# Editing a nanobody against 8-oxo-dGTP diphosphatase

A lysine reaches out from a β-strand of the target, an 8-oxo-dGTP diphosphatase from Bacillota, and meets acidic side chains on a designed nanobody. Around it lie hydrophobic patches, a glutamate-rich loop and the target's N-terminus. Every structure and outcome here is a computer prediction, with no experiment to confirm it.

Target sequence: MITVTAAIIVSNRKVLITKRSENMSIPNLWEFPGGKLKENESLEDCVVREINEELRVRIKVLRHFTTNHHRYDFGYIKLISFITKIESGFIELKEHADIKWVGVDDLSNYKFAPADIPVVRKLEEEGIWASIQD

Starting nanobody: EVKLVESGGGLVQPGGSLRLSCAASGSISSLLDIGWYRQTPGKQRDLVADIIEGKYLEYGDSVKGRFTISRDNTKNTVYLQMNSLKPEDTAVYYCYGDTRRGKEYWGQGTQVTVSS

Here is the predicted structure of the unmutated complex.
Amino acid sequence: MITVTAAIIVSNRKVLITKRSENMSIPNLWEFPGGKLKENESLEDCVVREINEELRVRIKVLRHFTTNHHRYDFGYIKLISFITKIESGFIELKEHADIKWVGVDDLSNYKFAPADIPVVRKLEEEGIWASIQD
Amino acid sequence: EVKLVESGGGLVQPGGSLRLSCAASGSISSLLDIGWYRQTPGKQRDLVADIIEGKYLEYGDSVKGRFTISRDNTKNTVYLQMNSLKPEDTAVYYCYGDTRRGKEYWGQGTQVTVSS
């Protein structure tokens, strides 16, 4: 089982989604950005590091959002998602094909990677504001 | 290396309570998370409760508000307090732990039966 962190980056009542490039596994699908946990690294440090590497911004973790499991042909993953906000920097696309700021009610217009679907469903059910105000 | 041993299962009437214990041999600090799954016949194991990095709590939707997971740092033990039990809570309950490298540890399971 592989542990992966993801960031739900919130700004102005919207969340940031990123599109996987043609060169990645499961290409051209949307996801919440993040990456694999390293040994001797906290989950919060992992998600902060991954977002800085991929988008060139520093985020602050506000809270844990959800944990879900997904089985791909190449392995079983545990996806741990955090509500976050940008503290500093300007987004710079390094590896992803596209980004969009999307309201929660509009997330259903995008095709997500299978592992991200439960995260989208929870956002639709609970909304951003309930998660932030806790 | 970690070994997980459950206790506290049994037969209980609807509306009753049980407290499950999971004693860990070896250091709990080597685990990314520790918690509880349950399995009914013919179904996959479902999340009941999890403590992630000693601070983030996750519950299965069907048990929120009725079950509470807790940890005794001095006894290397995790507890599941189960209140307002229903017949659909009948299952084998497994203690579960996972490392940062994805090594899984499972207990042997303890049966919980909710019936009049």

Numbering runs sequentially along each chain, without an antibody scheme. The lysine is target K78, and its partners are binder D33 and D98. Every edit is in the binder, and each mutant is compared with the baseline, the best design so far.

## I34M

Binder I34, in CDR1, has no lasting contact with the target, so can it become methionine? Predicted binding is greatly reduced, and the mutant cannot be placed reliably on the target. The contacts offer no explanation.

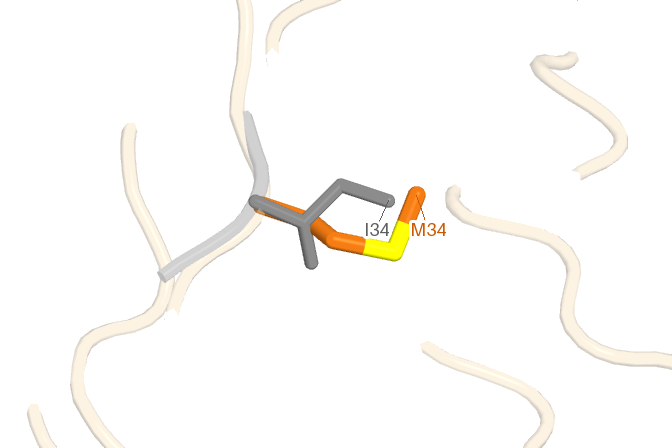
I34M overlaid on the earlier pose, with no target residue near enough to draw; close-ups show old side chains in gray, new ones in orange and target residues in blue. Throughout, dashed lines are the polar contacts of just the one model drawn; some don't hold up in repeat predictions, and the text doesn't count them.

## L32I

Binder L32, also in CDR1, rests against target T3, L37 and L43. What happens with its isomer, isoleucine? Predicted affinity is lower, and the binding position becomes uncertain. Isoleucine branches closer to the backbone, which may suit this arrangement less well.

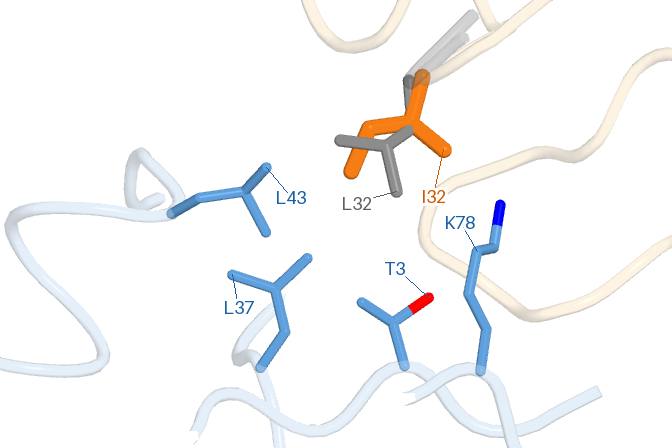
L32I with target T3, L37, L43 and K78.

## E53F

In CDR2, binder E53 lies against target S42 and L43 and hydrogen-bonds to the L43 backbone. How does phenylalanine do here? The edit is predicted to be very harmful, leaving no trustworthy complex. A likely reason is that the ring cannot accept the backbone hydrogen bond.

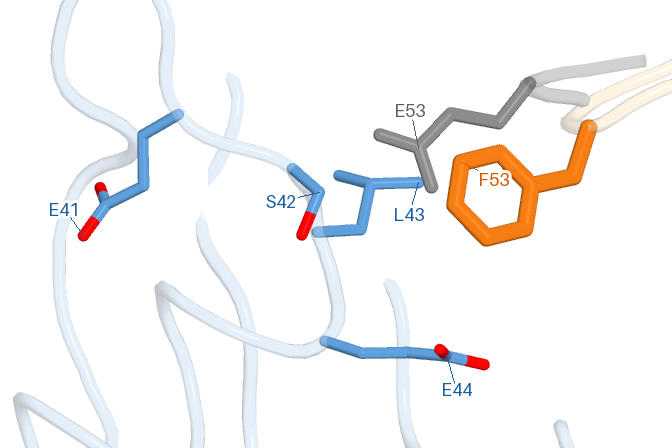
E53F with target E41, S42, L43 and E44.

## E58F

Binder E58, in CDR2, only grazes target H64, T66 and T67. What does an aromatic ring do at this loose contact? Predicted binding is sharply reduced, with no settled docking. This polar stretch of the target may have no place for a bulky hydrophobic group.

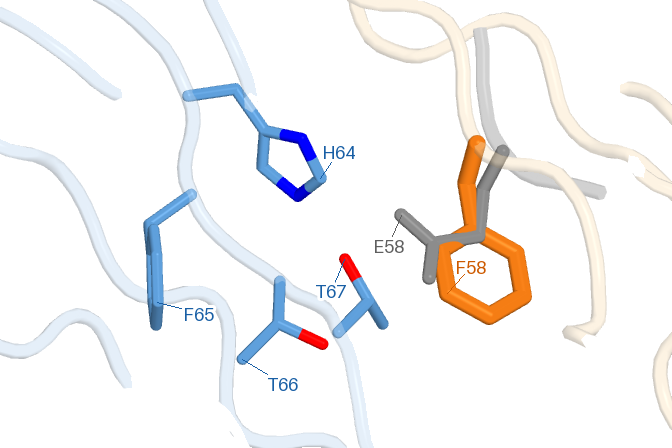
E58F with target H64, F65, T66 and T67.

## R100F

In CDR3, binder R100 leans on target L37 and hydrogen-bonds to the backbone of target E41. Can phenylalanine take its place? Predicted affinity is much lower, and the complex is poorly defined. The ring could cover a leucine, but it lacks the hydrogen-bond donors and positive charge that probably suit this acidic loop.

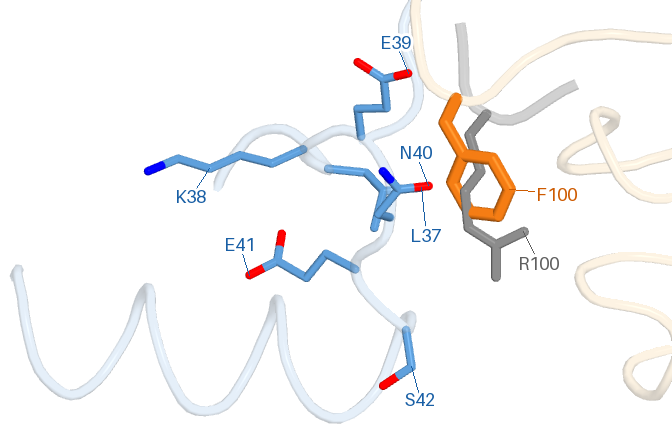
R100F with target L37, K38, E39, N40, E41 and S42.

## E58L and Y96T

Binder E58 skims target H64, T66 and T67, while binder Y96, in CDR3, brushes target M1 and K78. What if they become leucine and threonine together? The mutant is far inferior by the score and has no dependable placement. Leucine may share phenylalanine's mismatch at position 58, but the two edits cannot be judged separately.

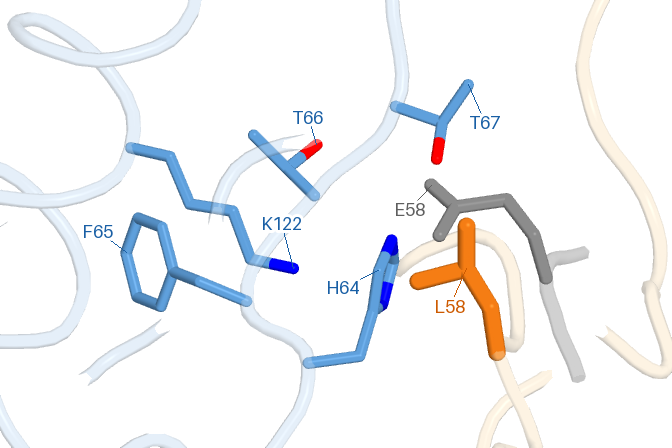
E58L with target H64, F65, T66, T67 and K122.

## E53Y

Tyrosine is a ring with a hydroxyl group. Can it stand in for binder E53 against target S42 and L43, including the bond to the L43 backbone? Predicted binding is again greatly reduced, and the docking is uncertain. Both aromatics fare badly, suggesting that this spot prefers glutamate's slimmer shape and its carboxylate.

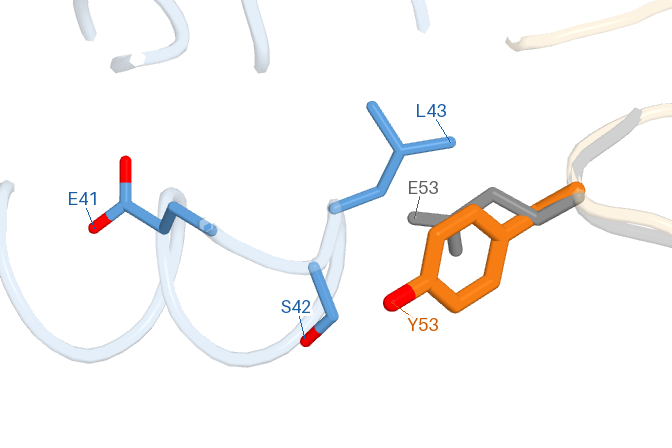
E53Y overlaid on the earlier pose, with target E41, S42 and L43.

## I52R

Binder I52, in CDR2, sits against target T67. How does a long, charged arginine compare? It is predicted to be very harmful, and no clear binding arrangement emerges. The position may need a compact nonpolar side chain, since burying a charge is costly.

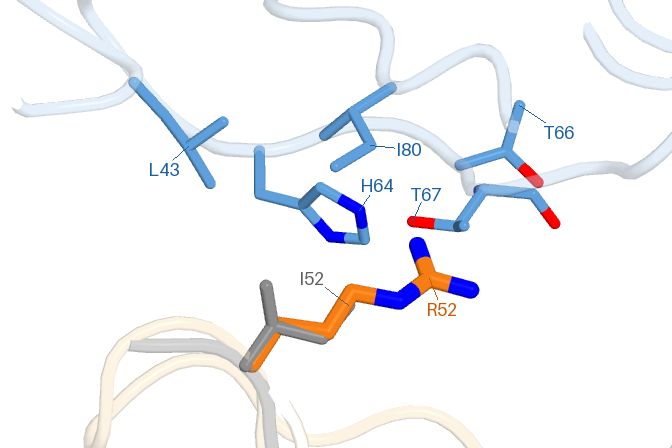
I52R overlaid on the earlier pose, with target L43, H64, T66, T67 and I80.

## D98E

Binder D98, in CDR3, forms a salt bridge with target K78. Does it matter if the acid is one carbon longer? Predicted binding is essentially unchanged, so the baseline stays.

E98 keeps the bridge and lies against target M1 and K78. Binder I52 shifts from target T67 to H64, and binder E58 gains contact with H64 and a hydrogen bond to T67. Meanwhile, binder L32 loses target L37, and binder R101 no longer rests against target E39. With the charge pair preserved, these gains and losses seem to cancel.

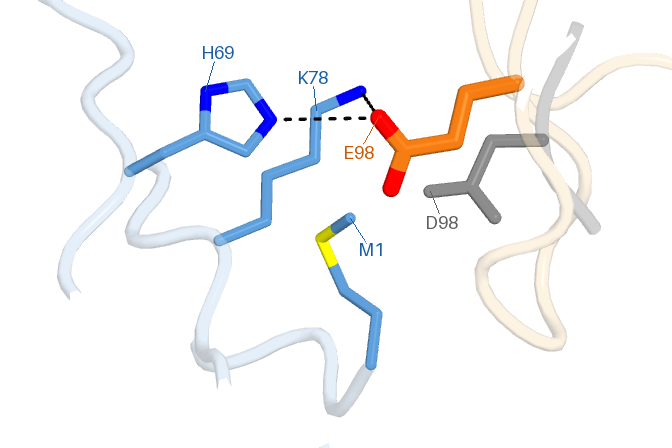
D98E with target M1, H69 and K78.

## E58S

Serine is small and polar. What does it do in place of binder E58, at the glancing contact with target H64, T66 and T67? Predicted affinity is lower, though the drop is smaller than with phenylalanine, and the placement is unreliable. Serine avoids the bulk but may miss the carboxylate's interactions.

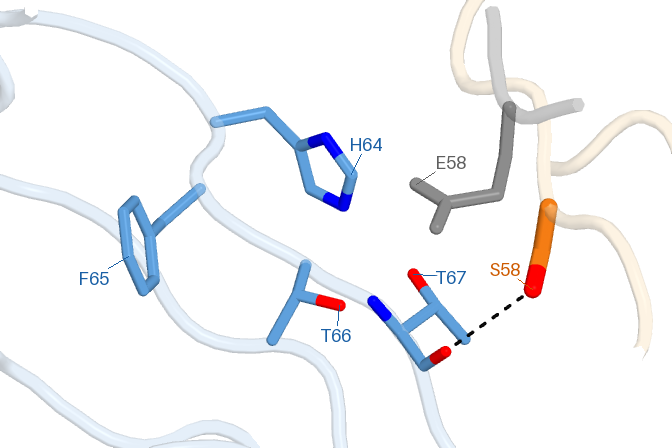
E58S with target H64, F65, T66 and T67.

## L32I and R100H

Binder L32 touches target T3, L37 and L43, and binder R100 touches L37 and bonds to the target's E41 backbone. How do isoleucine and histidine fare as a pair? The mutant is inferior by the score, without a well-defined complex. L32I alone also reduces predicted binding, so histidine's share is unclear.

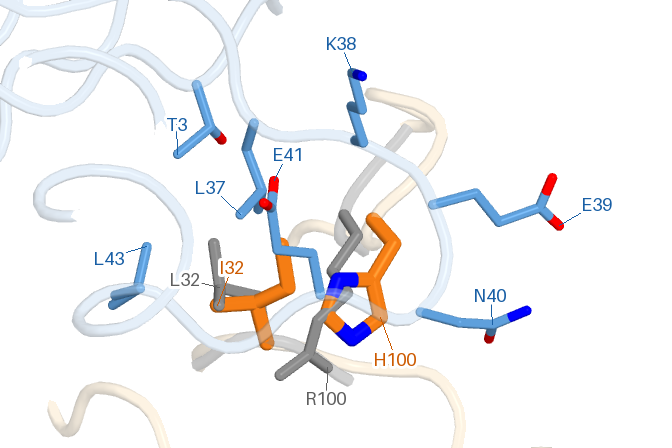
R100H and L32I with target T3, L37, K38, E39, N40, E41 and L43.

## L32I and E58D

Here isoleucine replaces binder L32, beside target T3, L37 and L43, while aspartate replaces binder E58, which lightly touches target H64, T66 and T67. What does this combination do? Predicted binding is greatly improved, and both edits enter the baseline.

D58 lies along target T67, N68 and H69, hydrogen-bonding to both the backbone and the side chain of H69. I32 keeps only target L37. Binder Y37, in the framework, now meets target M1 and Y76, and binder D33 nestles against target K78. Binder I52 leaves target T67, and binder Y56 loses its hydrogen bond to target E44.

The shorter acid plausibly anchors a shifted interface. However, E58D is never tested alone, so the gain belongs to the pair.

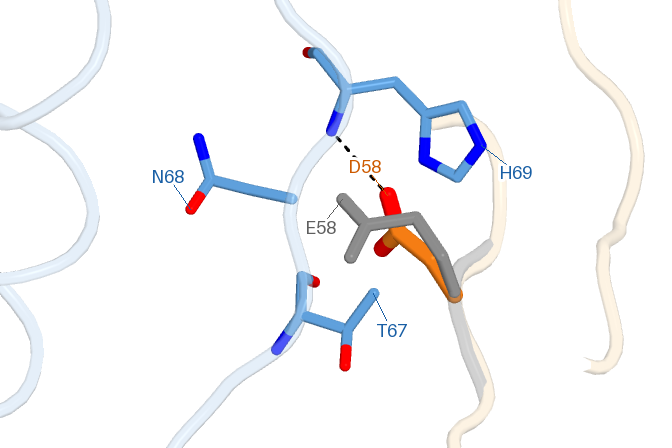
E58D with the two binders superimposed, beside target T67, N68 and H69.

## D58G

Binder D58 now lines target T67, N68 and H69 and hydrogen-bonds to H69. What follows if glycine removes its side chain? Predicted affinity is lower, and D58 stays.

G58 makes only faint contact with target T67. Binder I32 also loses target L37, binder D50 stops resting on target H69, and binder Y56 loses target I80. This single edit shows that the aspartate contributes in the model, perhaps by steadying the wider interface.

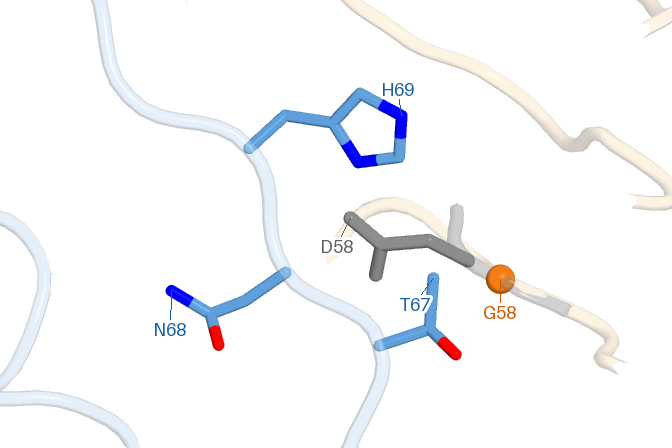
D58G with target T67, N68 and H69.

## I52N

In the current baseline, binder I52 fits against target K78 and I80. Can asparagine, similar in size but polar, do the same? Predicted binding is strongly reduced, with no reliable docking. Together with arginine's result, this suggests a need for hydrocarbon, here against I80 and the lysine's nonpolar stem.

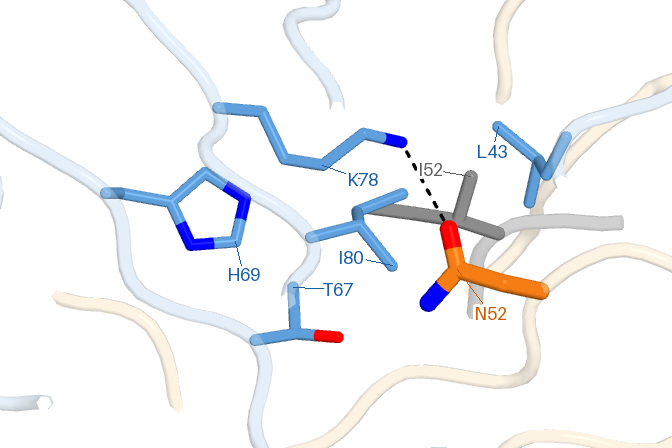
I52N with target L43, T67, H69, K78 and I80.

## I34M alongside I32 and D58

Binder I34 still makes no lasting target contact. What does methionine do in this baseline? This time the edit is predicted to be helpful, and it is carried forward.

M34 has no persistent contact either, so the interface does not explain the gain. This position usually faces a nanobody's core and might influence how the loops sit. The opposite results for one edit show how much the surrounding sequence can matter.

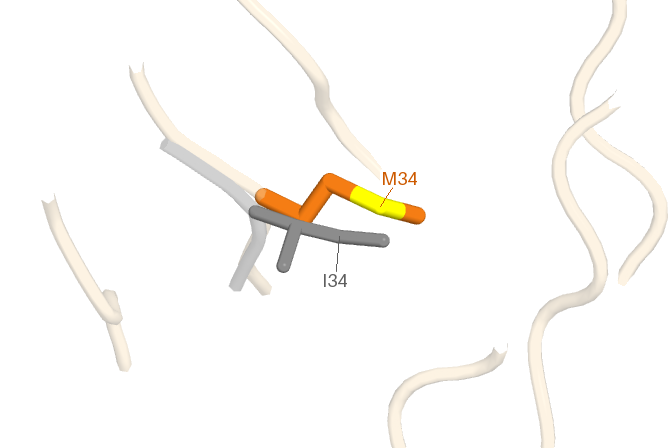
I34M, with no target residue near enough to draw.

## R100H

Binder R100 now rests along target L37 and E39 and bonds to the target's E41 backbone. How does histidine fare as the only edit? Predicted affinity is much lower, so arginine remains.

Of those contacts, H100 keeps only L37. Binder D50 gains a salt bridge to target K78 but loses its hydrogen bond to target H69, and binder R101 gains a hydrogen bond to target N40. Binder I32 slips off target L37, and binder D33 sits less snugly against K78. Like phenylalanine, histidine probably lacks the reach and steady positive charge this loop favors.

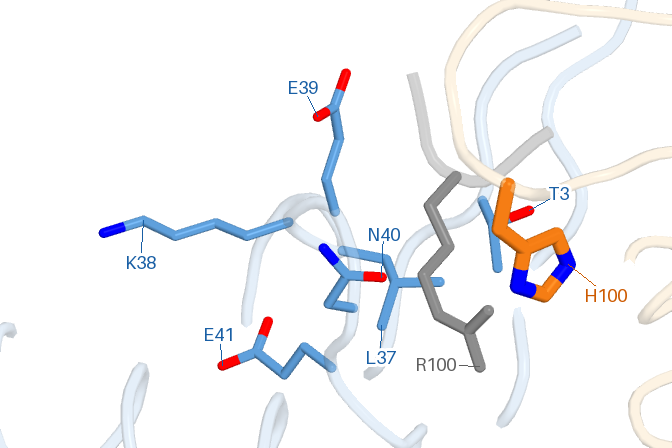
R100H with target T3, L37, K38, E39, N40 and E41.

## Y96Q

Binder Y96 now lies against target M1. What changes when glutamine replaces the ring? Predicted binding is improved, and the edit joins the baseline.

Q96 keeps the M1 contact and adds a hydrogen bond to target K78, while binder D50 forms a salt bridge with the same lysine. The slimmer amide likely helps surround that charge with polar partners. The D50 bridge also appears with R100H, so it cannot by itself guarantee a gain.

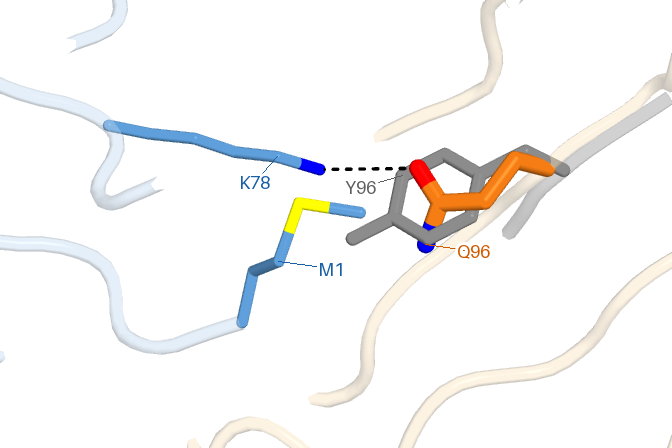
Y96Q with target M1 and K78.

## The resulting design

The best design overall carries L32I, I34M, E58D and Y96Q. It is far superior to the start by the score, and its interface is predicted with confidence.

Final nanobody: EVKLVESGGGLVQPGGSLRLSCAASGSISSLIDMGWYRQTPGKQRDLVADIIEGKYLDYGDSVKGRFTISRDNTKNTVYLQMNSLKPEDTAVYYCQGDTRRGKEYWGQGTQVTVSS

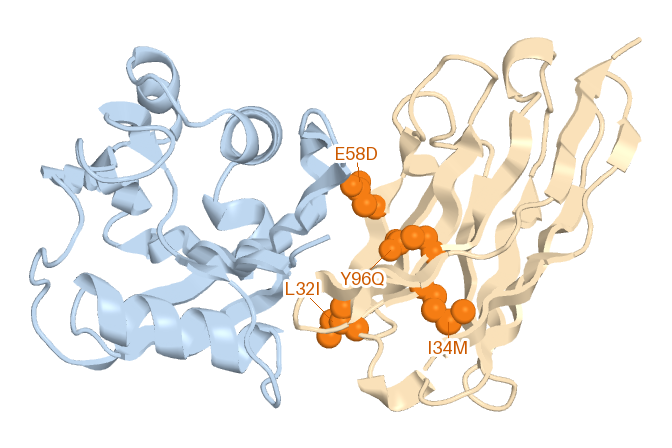
The whole final complex, with the target pale blue, the binder pale orange and side chains that differ from the start as orange spheres.

## What this target wants

The predictions favor acids and a hydrogen-bond acceptor around target K78, supplied by binder D33, D50, D98 and Q96. Glutamate at position 98 is predicted to be harmless in the starting design. Beside target H69, they favor a short acid at binder position 58, introduced together with I32.

They also favor a compact hydrophobic residue at binder position 52, against target K78 and I80, and glutamate at position 53, bonded to the target's L43 backbone. The target's acidic loop suits a long, positive side chain, with binder R100 reaching the E41 backbone.

Other modelled contacts go untested by edits. Binder Y56 covers target L43, H64, I80 and F82, and binder R101 pairs with target E39. Binder framework residues 44 to 47 engage target H69, R71, D73 and Y76, while binder Y37, E104 and W106 gather around target M1.

The predictions argue against aromatic rings at binder positions 53, 58 and 100, polar or charged replacements at 52, and serine or glycine at 58. I32 and M34 are favored only in context, since each is predicted to be harmful when added alone to the starting design.